# Side-chain chemistry at an antibody interface with a DUF3343 domain

A surface that mixes exposed hydrophobic side chains with acidic and basic ones poses a double problem: a binder must cover the nonpolar patches while accommodating the charges around them. The largely helical site considered here, on a DUF3343 domain-containing protein from Oscillospiraceae, is such a surface.

Target sequence: MNTTAVSMPSVTLAIKAKRMFNEQGFTCTVKRAANVSENGCTHMIVVNGAPEIVIAFLDKYNIAYGKLLGGAMPQ

Starting antibody Fv: VH: QVQLVQSGAEVKKPGASVKVSCKASGYTFTKHRLHWVRQAPGQGLEWMGETFAKSGKATYNEKFKGKATMTRDTSTSTAYMELSSLRSEDTAVYYCTIYKFYQLFLKYWGQGTLVTVSS VL: DIVMTQTPLSLSVTPGQPASISCRSSQSLLALRGLILLEWYLQKPGQSPKLLIYKADERFSGVPDRFSGSGSGTGFTLKISRVEAEDVGVYYCFQAYQLPETFGGGTKLEIK

Computed backbone of the complex, before any changes:
């Protein structure tokens, strides 16, 4: 199972995303970004799903995000 | 084999309510999202909303907020949609359908339930 | 809301001839990683809708290869290379990109 990280513009959006993903049956964790990412994103989400699926759910529920940080995490 | 079997046709008077059921078999009920779609006579398809089978939370098309209430009973693998304060324009066939977990297309559809609202 | 516009409203086709149905969305259905959340459904007379194509161009299991989908962004096409009598019904495009999910207005296919 892929693990996908996505930068988030705010903690509020990251928490909204976490709630949505958990309702879909994903595991989603909110983390503070180690470095300030592009466009000022200070948080990220880490989701146990393929990047295209994760992005599709963010788009479907109109949850703004920054960048896709990685399509898979080291396992 | 996934099957969605809906309750039978209903005839109602204006102002009444109706509860349509959709019983699922052949899949793990709590791993799917349940959707409702309506089709007025001679008209196209219209998405009404979704229920997450595990949590039971519903997200509605704004057009149907206050009209429709979508619920489910995990012990019977059954989704429900209740329509309140029925009017003649609520006459339609109502379909249940599902998204599989991790899937983004509507693979399985119920047979439809005709609800007729007449004086 | 994303508006899905289908053309034509109806189509009358001689058996064995090709048919083409167009669908335009009011905004792009292309997700960041190239996923296109556009589907085609056929509703035969008296039946529930059935999935034909998903991801704009992927045939669903059991769908004959005479059906093909194409397009990206806002413009999409369903083609039937050789129309058969069993293909009669109403074809709908559907976007699953954003809530509320929306259908096109439908295209009725008839045999002449």
């Amino acid at each position: 199972m892929n693990t996908t990280a996505v930068s988030m513009p705010s903690v509020t959006l990251a928490i909204k995303a976490k709630r949505m993903f958990n309702e879909q049956g994903f595991t989603c964790t909110v983390k503070r970004a180690a470095n300030v990412s592009e466009n000022g994103c200070t948080h990220m989400i880490v989701v146990n799903g393929a990047p295209e699926i994760v992005i599709a759910f963010l788009d479907k529920y109109n949850i703004a995000y920054g960048k896709l940080l990685g399509g898979a995490m080291p396992q | 084999q996934v099957q969605l079997v809906q309750s039978g046709a209903e005839v109602k008077k204006p102002g009444a309510s109706v509860k349509v059921s959709c019983k699922a078999s052949g899949y793990t009920f709590t791993k799917h999202r349940l959707h409702w779609v309506r089709q007025a006579p001679g008209q196209g398809l219209e998405w009404m909303g979704e229920t997450f089978a595990k949590s039971g939370k519903a997200t509605y098309n704004e057009k149907f907020k206050g009209k429709a209430t979508m619920t489910r009973d995990t012990s019977t693998s059954t989704a429900y949609m209740e329509l309140s304060s029925l009017r003649s324009e609520d006459t339609a066939v109502y379909y249940c359908t599902i998204y599989k977990f991790y899937q983004l297309f509507l693979k399985y559809w119920g047979q439809g339930t005709l609800v007729t609202v007449s004086s | 809301d994303i508006v899905m516009t289908q053309t034509p409203l109806s189509l009358s086709v001689t058996p064995g001839q090709p048919a083409s149905i167009s669908c335009r969305s009011s905004q792009s259905l292309l997700a960041l990683r190239g996923l296109i959340l556009l589907e085609w459904y056929l509703q035969k007379p008296g039946q529930s809708p059935k999935l034909l194509i998903y991801k704009a161009d992927e045939r669903f299991s059991g769908v004959p290869d005479r059906f093909s989908g194409s397009g990206s962004g806002t413009g999409f096409t369903l083609k039937i290379s050789r129309v058969e009598a069993e293909d009669v019904g109403v074809y709908y495009c559907f976007q699953a990109y954003q809530l509320p999910e929306t259908f096109g207005g439908g295209t009725k296919l008839e045999i002449k």

The prefixes H: and L: mark the binder's heavy and light chains, each numbered sequentially rather than by an antibody convention; unprefixed residues belong to the target. Each round modifies the template, the best design so far. Every reported effect rests on a computed assessment of a predicted structure, and nothing is measured.

## 1. H:Phe52Leu/L:Ala96Tyr

Following H:Phe52Leu/L:Ala96Tyr, the binder is predicted to bind more weakly. In the template, H:Phe52 of CDR-H2 rests against Glu23, Gln24 and Tyr61, while the backbone of L:Ala96 in CDR-L3 hydrogen-bonds to Lys60. The variant has no reliable placement. Losing a flat ring or crowding the backbone bond could be responsible, but the two cannot be separated.

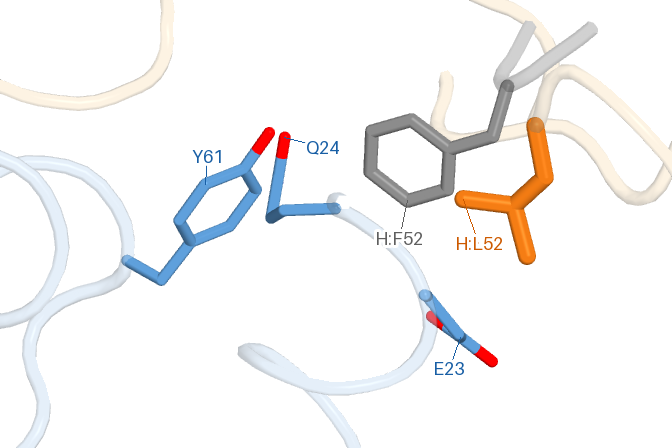
H:Phe52Leu, overlaid on the template's pose beside Glu23, Gln24 and Tyr61, with the old side chain gray, the new one orange and target residues blue. Here and below, any dashes link polar atoms that lie close in one sampled model; the text goes by what most predictions agree on, which may be fewer bonds.

## 2. H:Tyr102Ile

Upon H:Tyr102Ile, the complex is expected to form less readily. The tyrosine in CDR-H3 lies against Phe26, whereas the isoleucine variant cannot be positioned with confidence. Branching close to the backbone may suit this loop poorly.

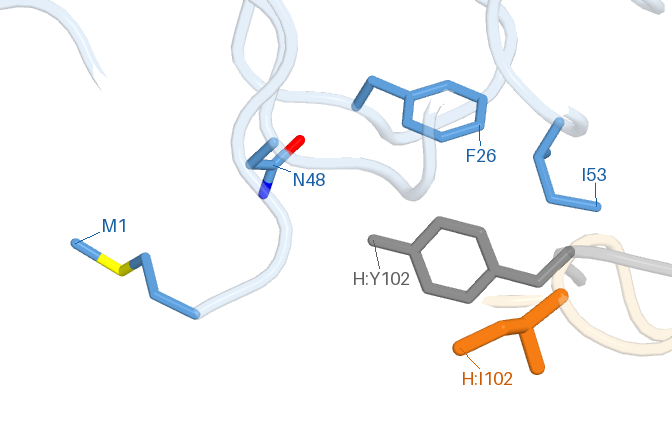
H:Tyr102Ile with Met1, Phe26, Asn48 and Ile53.

## 3. H:Glu50Gly/H:Phe52Tyr

The H:Glu50Gly/H:Phe52Tyr variant is predicted to be less able to bind. Glycine removes the CDR-H2 carboxylate that hydrogen-bonds to Tyr61, and tyrosine adds a hydroxyl to the ring beside Glu23 and Gln24. The resulting pose is uncertain, and either change could be the cause.

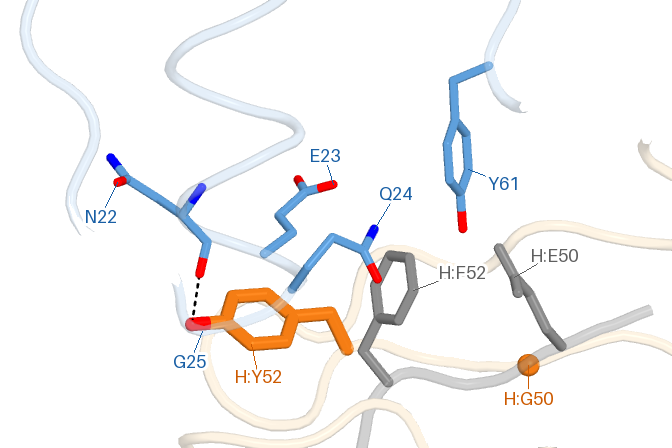
H:Glu50Gly/H:Phe52Tyr near Glu23, Gln24 and Tyr61.

## 4. L:Tyr97Lys

Carrying L:Tyr97Lys, the binder outperforms the template in predicted binding. The CDR-L3 tyrosine lies against Asp59; the lysine only grazes Lys60. Elsewhere, H:Ser55 gains a hydrogen bond to Glu23, H:Phe101 meets Phe26, and L:Leu32 meets Glu52. A positive charge near Asp59 may help even without a salt bridge. This variant becomes the template.

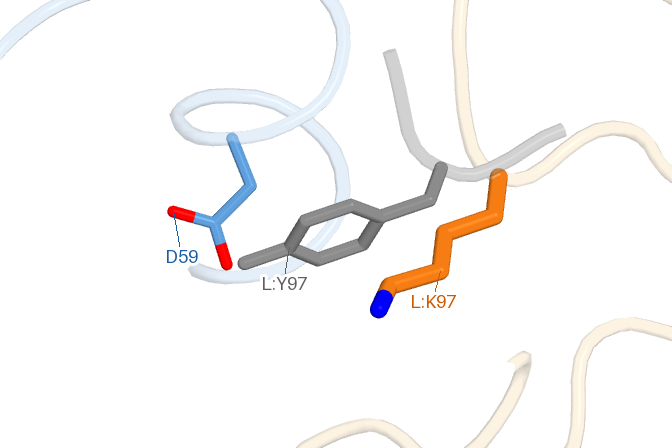
L:Tyr97Lys beside Asp59.

## 5. H:Glu50Tyr

Following H:Glu50Tyr, modelled binding is far weaker. A bulky neutral ring replaces the carboxylate bonded to Tyr61, and no dependable pose emerges. Because this substitution stands alone, it suggests that the glutamate's charge or fit matters in its own right.

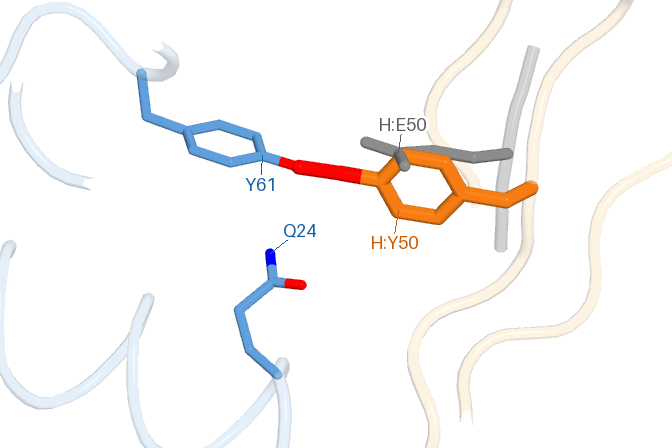
H:Glu50Tyr with Gln24 and Tyr61.

## 6. H:Leu104Thr/L:Leu99Ala

Upon H:Leu104Thr/L:Leu99Ala, the complex is predicted to form much less readily. In the template, H:Leu104 of CDR-H3 covers Ile53, and L:Leu99 of CDR-L3 lies against Lys60 and Tyr61. Both replacements offer less nonpolar surface, which plausibly explains why the pose becomes uncertain, although their individual shares are unknown.

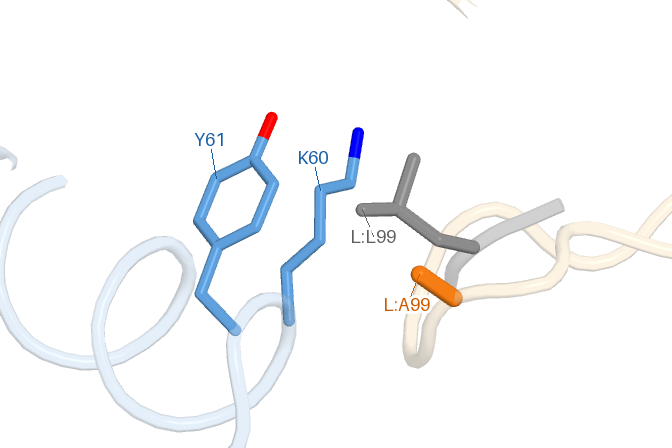
L:Leu99Ala beside Lys60 and Tyr61.

## 7. H:Arg33Val/H:Lys57Arg

The H:Arg33Val/H:Lys57Arg variant is expected to be better able to bind. Valine in CDR-H1 preserves the contact with Gln24 while removing a positive charge close to Lys60. In CDR-H2, a lysine that only brushes Glu23 gives way to an arginine resting on Met20. H:Glu50 gains packing against Tyr61 and H:Phe101 against Phe57, while H:Phe101 leaves Gly25 and H:Leu104 leaves Ile53. Relief of repulsion is a plausible contribution, but neither substitution is tested alone. Both enter the template.

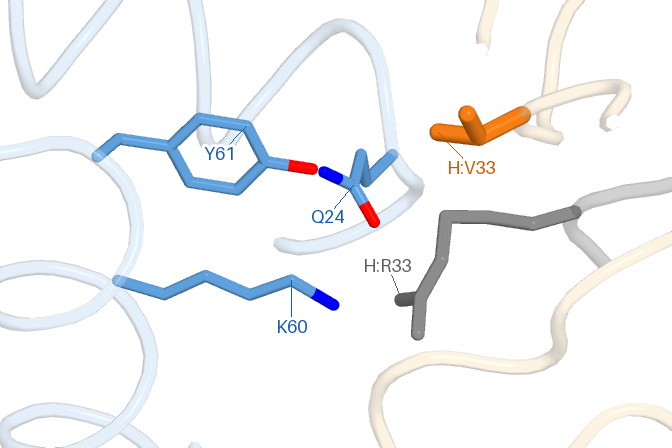
H:Arg33Val with Gln24, Lys60 and Tyr61.

## 8. H:Glu50Arg

With H:Glu50Arg, the binder falls far below the template in predicted binding. Arginine still hydrogen-bonds to Tyr61 and presses against it, so the local contacts do not explain the loss. Nearby, H:Ser55 gains packing on Glu23, while H:Lys54 loses it and H:Phe52 leaves Met20. Every replacement at position 50 removes a negative charge, which may be what this region near Lys60 needs.

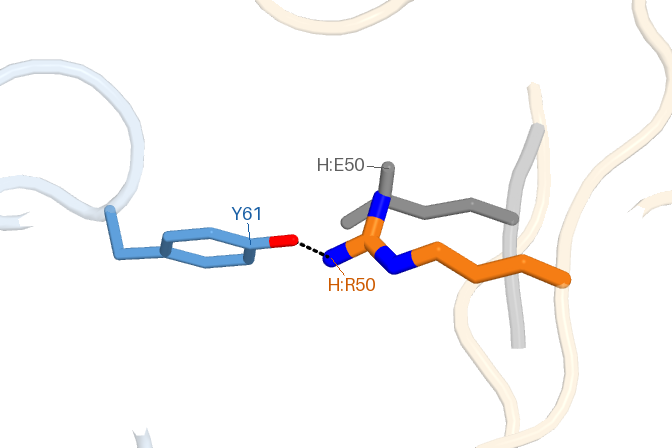
H:Glu50Arg beside Tyr61.

## 9. L:Lys97Asp

Following L:Lys97Asp, the binder is expected to bind far more weakly. Both side chains make only marginal contact with Lys60, although L:Leu32 now loses Glu52. Lysine ranks above both tyrosine and aspartate here, which suggests a longer-range electrostatic effect, perhaps involving Asp59 and Glu52.

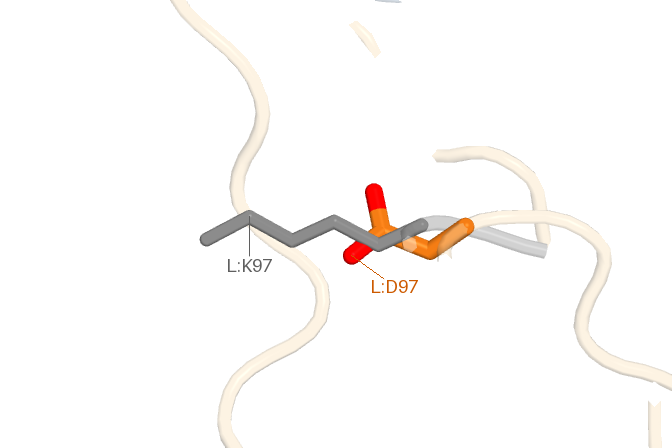
L:Lys97Asp, with no target residue close enough to be drawn.

## 10. H:Arg57Ile

Upon H:Arg57Ile, the complex is predicted to form about as readily. Isoleucine gives up the contact with Met20 and finds no lasting partner, while H:Ser55 gains a backbone hydrogen bond to Glu23. The arginine appears dispensable, but the template is retained.

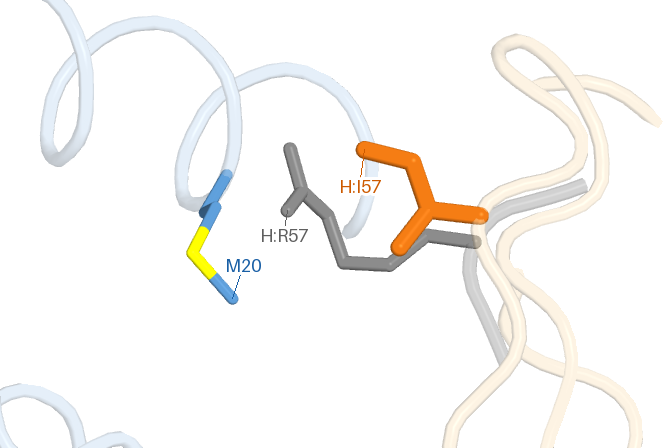
H:Arg57Ile near Met20.

## 11. H:Tyr102Asp

The H:Tyr102Asp variant is computed to be roughly as able to bind. Aspartate still lies against Phe26, H:Leu104 regains Ile53, and H:Ser55 replaces H:Lys54 in packing on Glu23. An aromatic ring therefore seems unnecessary, and the isoleucine result may reflect shape or the earlier template. Tyrosine stays.

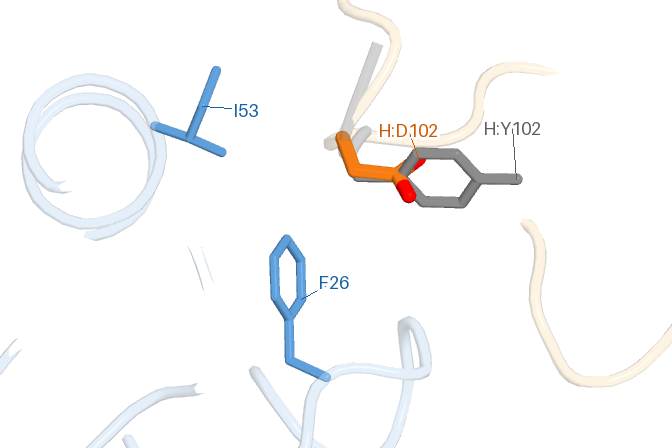
H:Tyr102Asp with Phe26 and Ile53.

## 12. L:Arg33Lys

Carrying L:Arg33Lys, the binder approximately matches the template in predicted binding. The CDR-L1 arginine touches Pro51 and Glu52, and lysine keeps only Glu52. Both place a positive charge beside this acid, which may explain their equivalence. The substitution is not adopted.

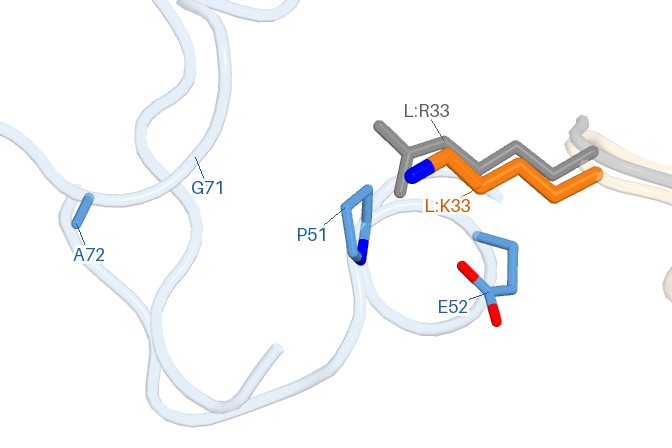
L:Arg33Lys beside Pro51 and Glu52.

## 13. L:Leu32Met

Following L:Leu32Met, modelled binding is about as strong as before. Methionine in CDR-L1 retains the leucine's contacts with Glu52 and Ile55 but drops Pro51, and H:Leu104 returns to Ile53. Either nonpolar side chain seems adequate to cover this end of the helix, and leucine remains.

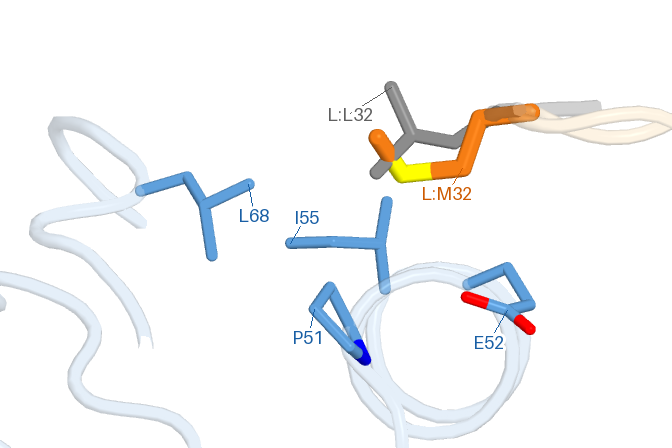
L:Leu32Met with Pro51, Glu52, Ile55 and Leu68.

## 14. H:Tyr102Trp

Upon H:Tyr102Trp, the complex is expected to form about as readily. The larger ring keeps Phe26 and also reaches Met1, Asn48 and Gly49. These additional contacts with loop residues bring no evident advantage, so the template is unchanged.

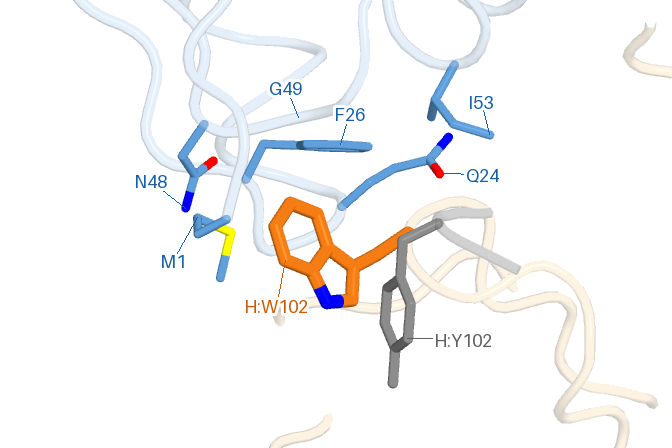
H:Tyr102Trp among Met1, Phe26, Asn48 and Gly49.

## 15. H:Ser55Gly

The H:Ser55Gly variant is predicted to be about as able to bind. Glycine forfeits the serine's hydrogen bond to Glu23, but the backbones of H:Ala53 and H:Lys54 now bond to that residue's backbone, and H:Ala53 meets Gln24. CDR-H2 apparently compensates through its main chain. Serine is kept.

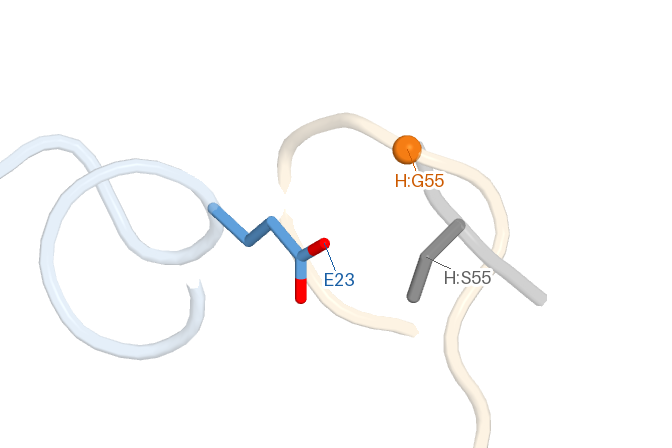
H:Ser55Gly beside Glu23.

## 16. H:Arg57Val

With H:Arg57Val, the binder is roughly level with the template in predicted binding. Like isoleucine, valine loses Met20 and makes no persistent target contact. This tolerance hints that H:Arg33Val contributes more to round 7 than its partner, without proving it. Arginine remains.

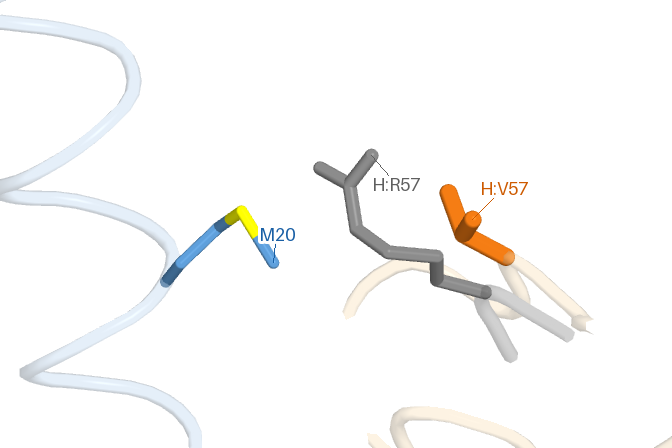
H:Arg57Val near Met20.

## 17. H:Phe101Gln

Following H:Phe101Gln, the binder is predicted to bind more strongly. The CDR-H3 phenylalanine contacts Phe26, Ile53, Ala56 and Phe57. Glutamine keeps both aromatic partners, lies against Gln24 and hydrogen-bonds to its backbone. H:Tyr102 gains a bond to the Asn48 backbone and H:Leu104 recovers Ile53; H:Ser55 takes over packing on Glu23 from H:Lys54, and H:Phe52 leaves Met20. The amide probably satisfies a polar group at the rim of the hydrophobic patch, while its slimmer shape may let neighbouring residues settle. The substitution is carried forward.

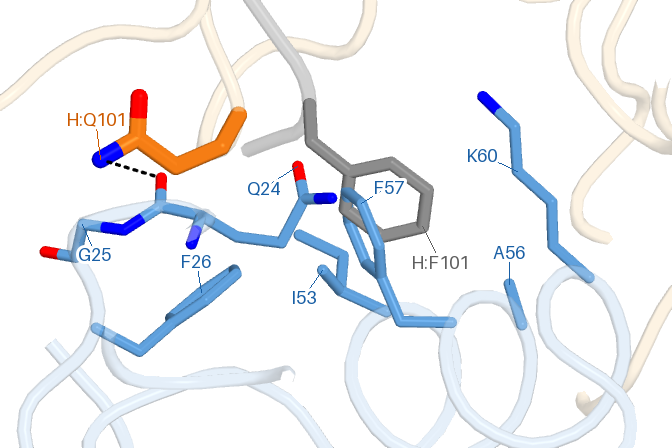
H:Phe101Gln with Gln24, Phe26, Ile53, Ala56 and Phe57.

## The resulting design and the preferences of the site

The best design combines H:Arg33Val/H:Lys57Arg/H:Phe101Gln/L:Tyr97Lys. Its predicted binding is far better than that of the starting Fv, and its interface is modelled with confidence.

Final sequence: VH: QVQLVQSGAEVKKPGASVKVSCKASGYTFTKHVLHWVRQAPGQGLEWMGETFAKSGRATYNEKFKGKATMTRDTSTSTAYMELSSLRSEDTAVYYCTIYKQYQLFLKYWGQGTLVTVSS VL: DIVMTQTPLSLSVTPGQPASISCRSSQSLLALRGLILLEWYLQKPGQSPKLLIYKADERFSGVPDRFSGSGSGTGFTLKISRVEAEDVGVYYCFQAKQLPETFGGGTKLEIK

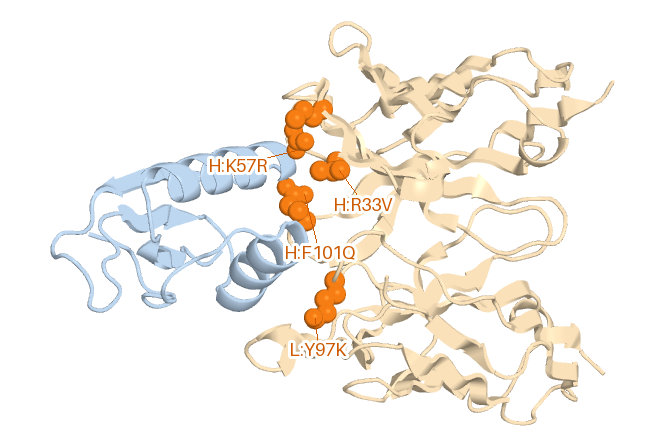
The final complex, with the target pale blue, the binder pale orange and side chains that differ from the start shown as orange spheres.

The predictions favor careful placement of charge around Asp59, Lys60 and Tyr61. They support an acid at H:50 bonded to Tyr61, a base at L:97 and, less directly, a small neutral residue at H:33. Lys60 is held throughout by a salt bridge from L:Glu101 and a backbone bond from L:Ala96, although neither is tested alone.

At the hydrophobic patch, they favor glutamine at H:101, which touches Phe26 and Phe57 while bonding to the Gln24 backbone. H:Leu104 on Ile53 and Phe57, L:Leu99 on Lys60 and Tyr61, and H:Phe52 on Glu23 appear worth preserving, on the evidence of paired substitutions only.

Other positions allow more freedom: leucine or methionine at L:32, arginine or lysine at L:33, serine or glycine at H:55, and tyrosine, aspartate or tryptophan at H:102. H:Arg57 forms a salt bridge with Glu23 in the final model, yet is replaceable in the preceding template. The predictions argue against replacing H:Glu50, placing an acid at L:97, putting isoleucine at H:102, or shortening H:Leu104 and L:Leu99 together.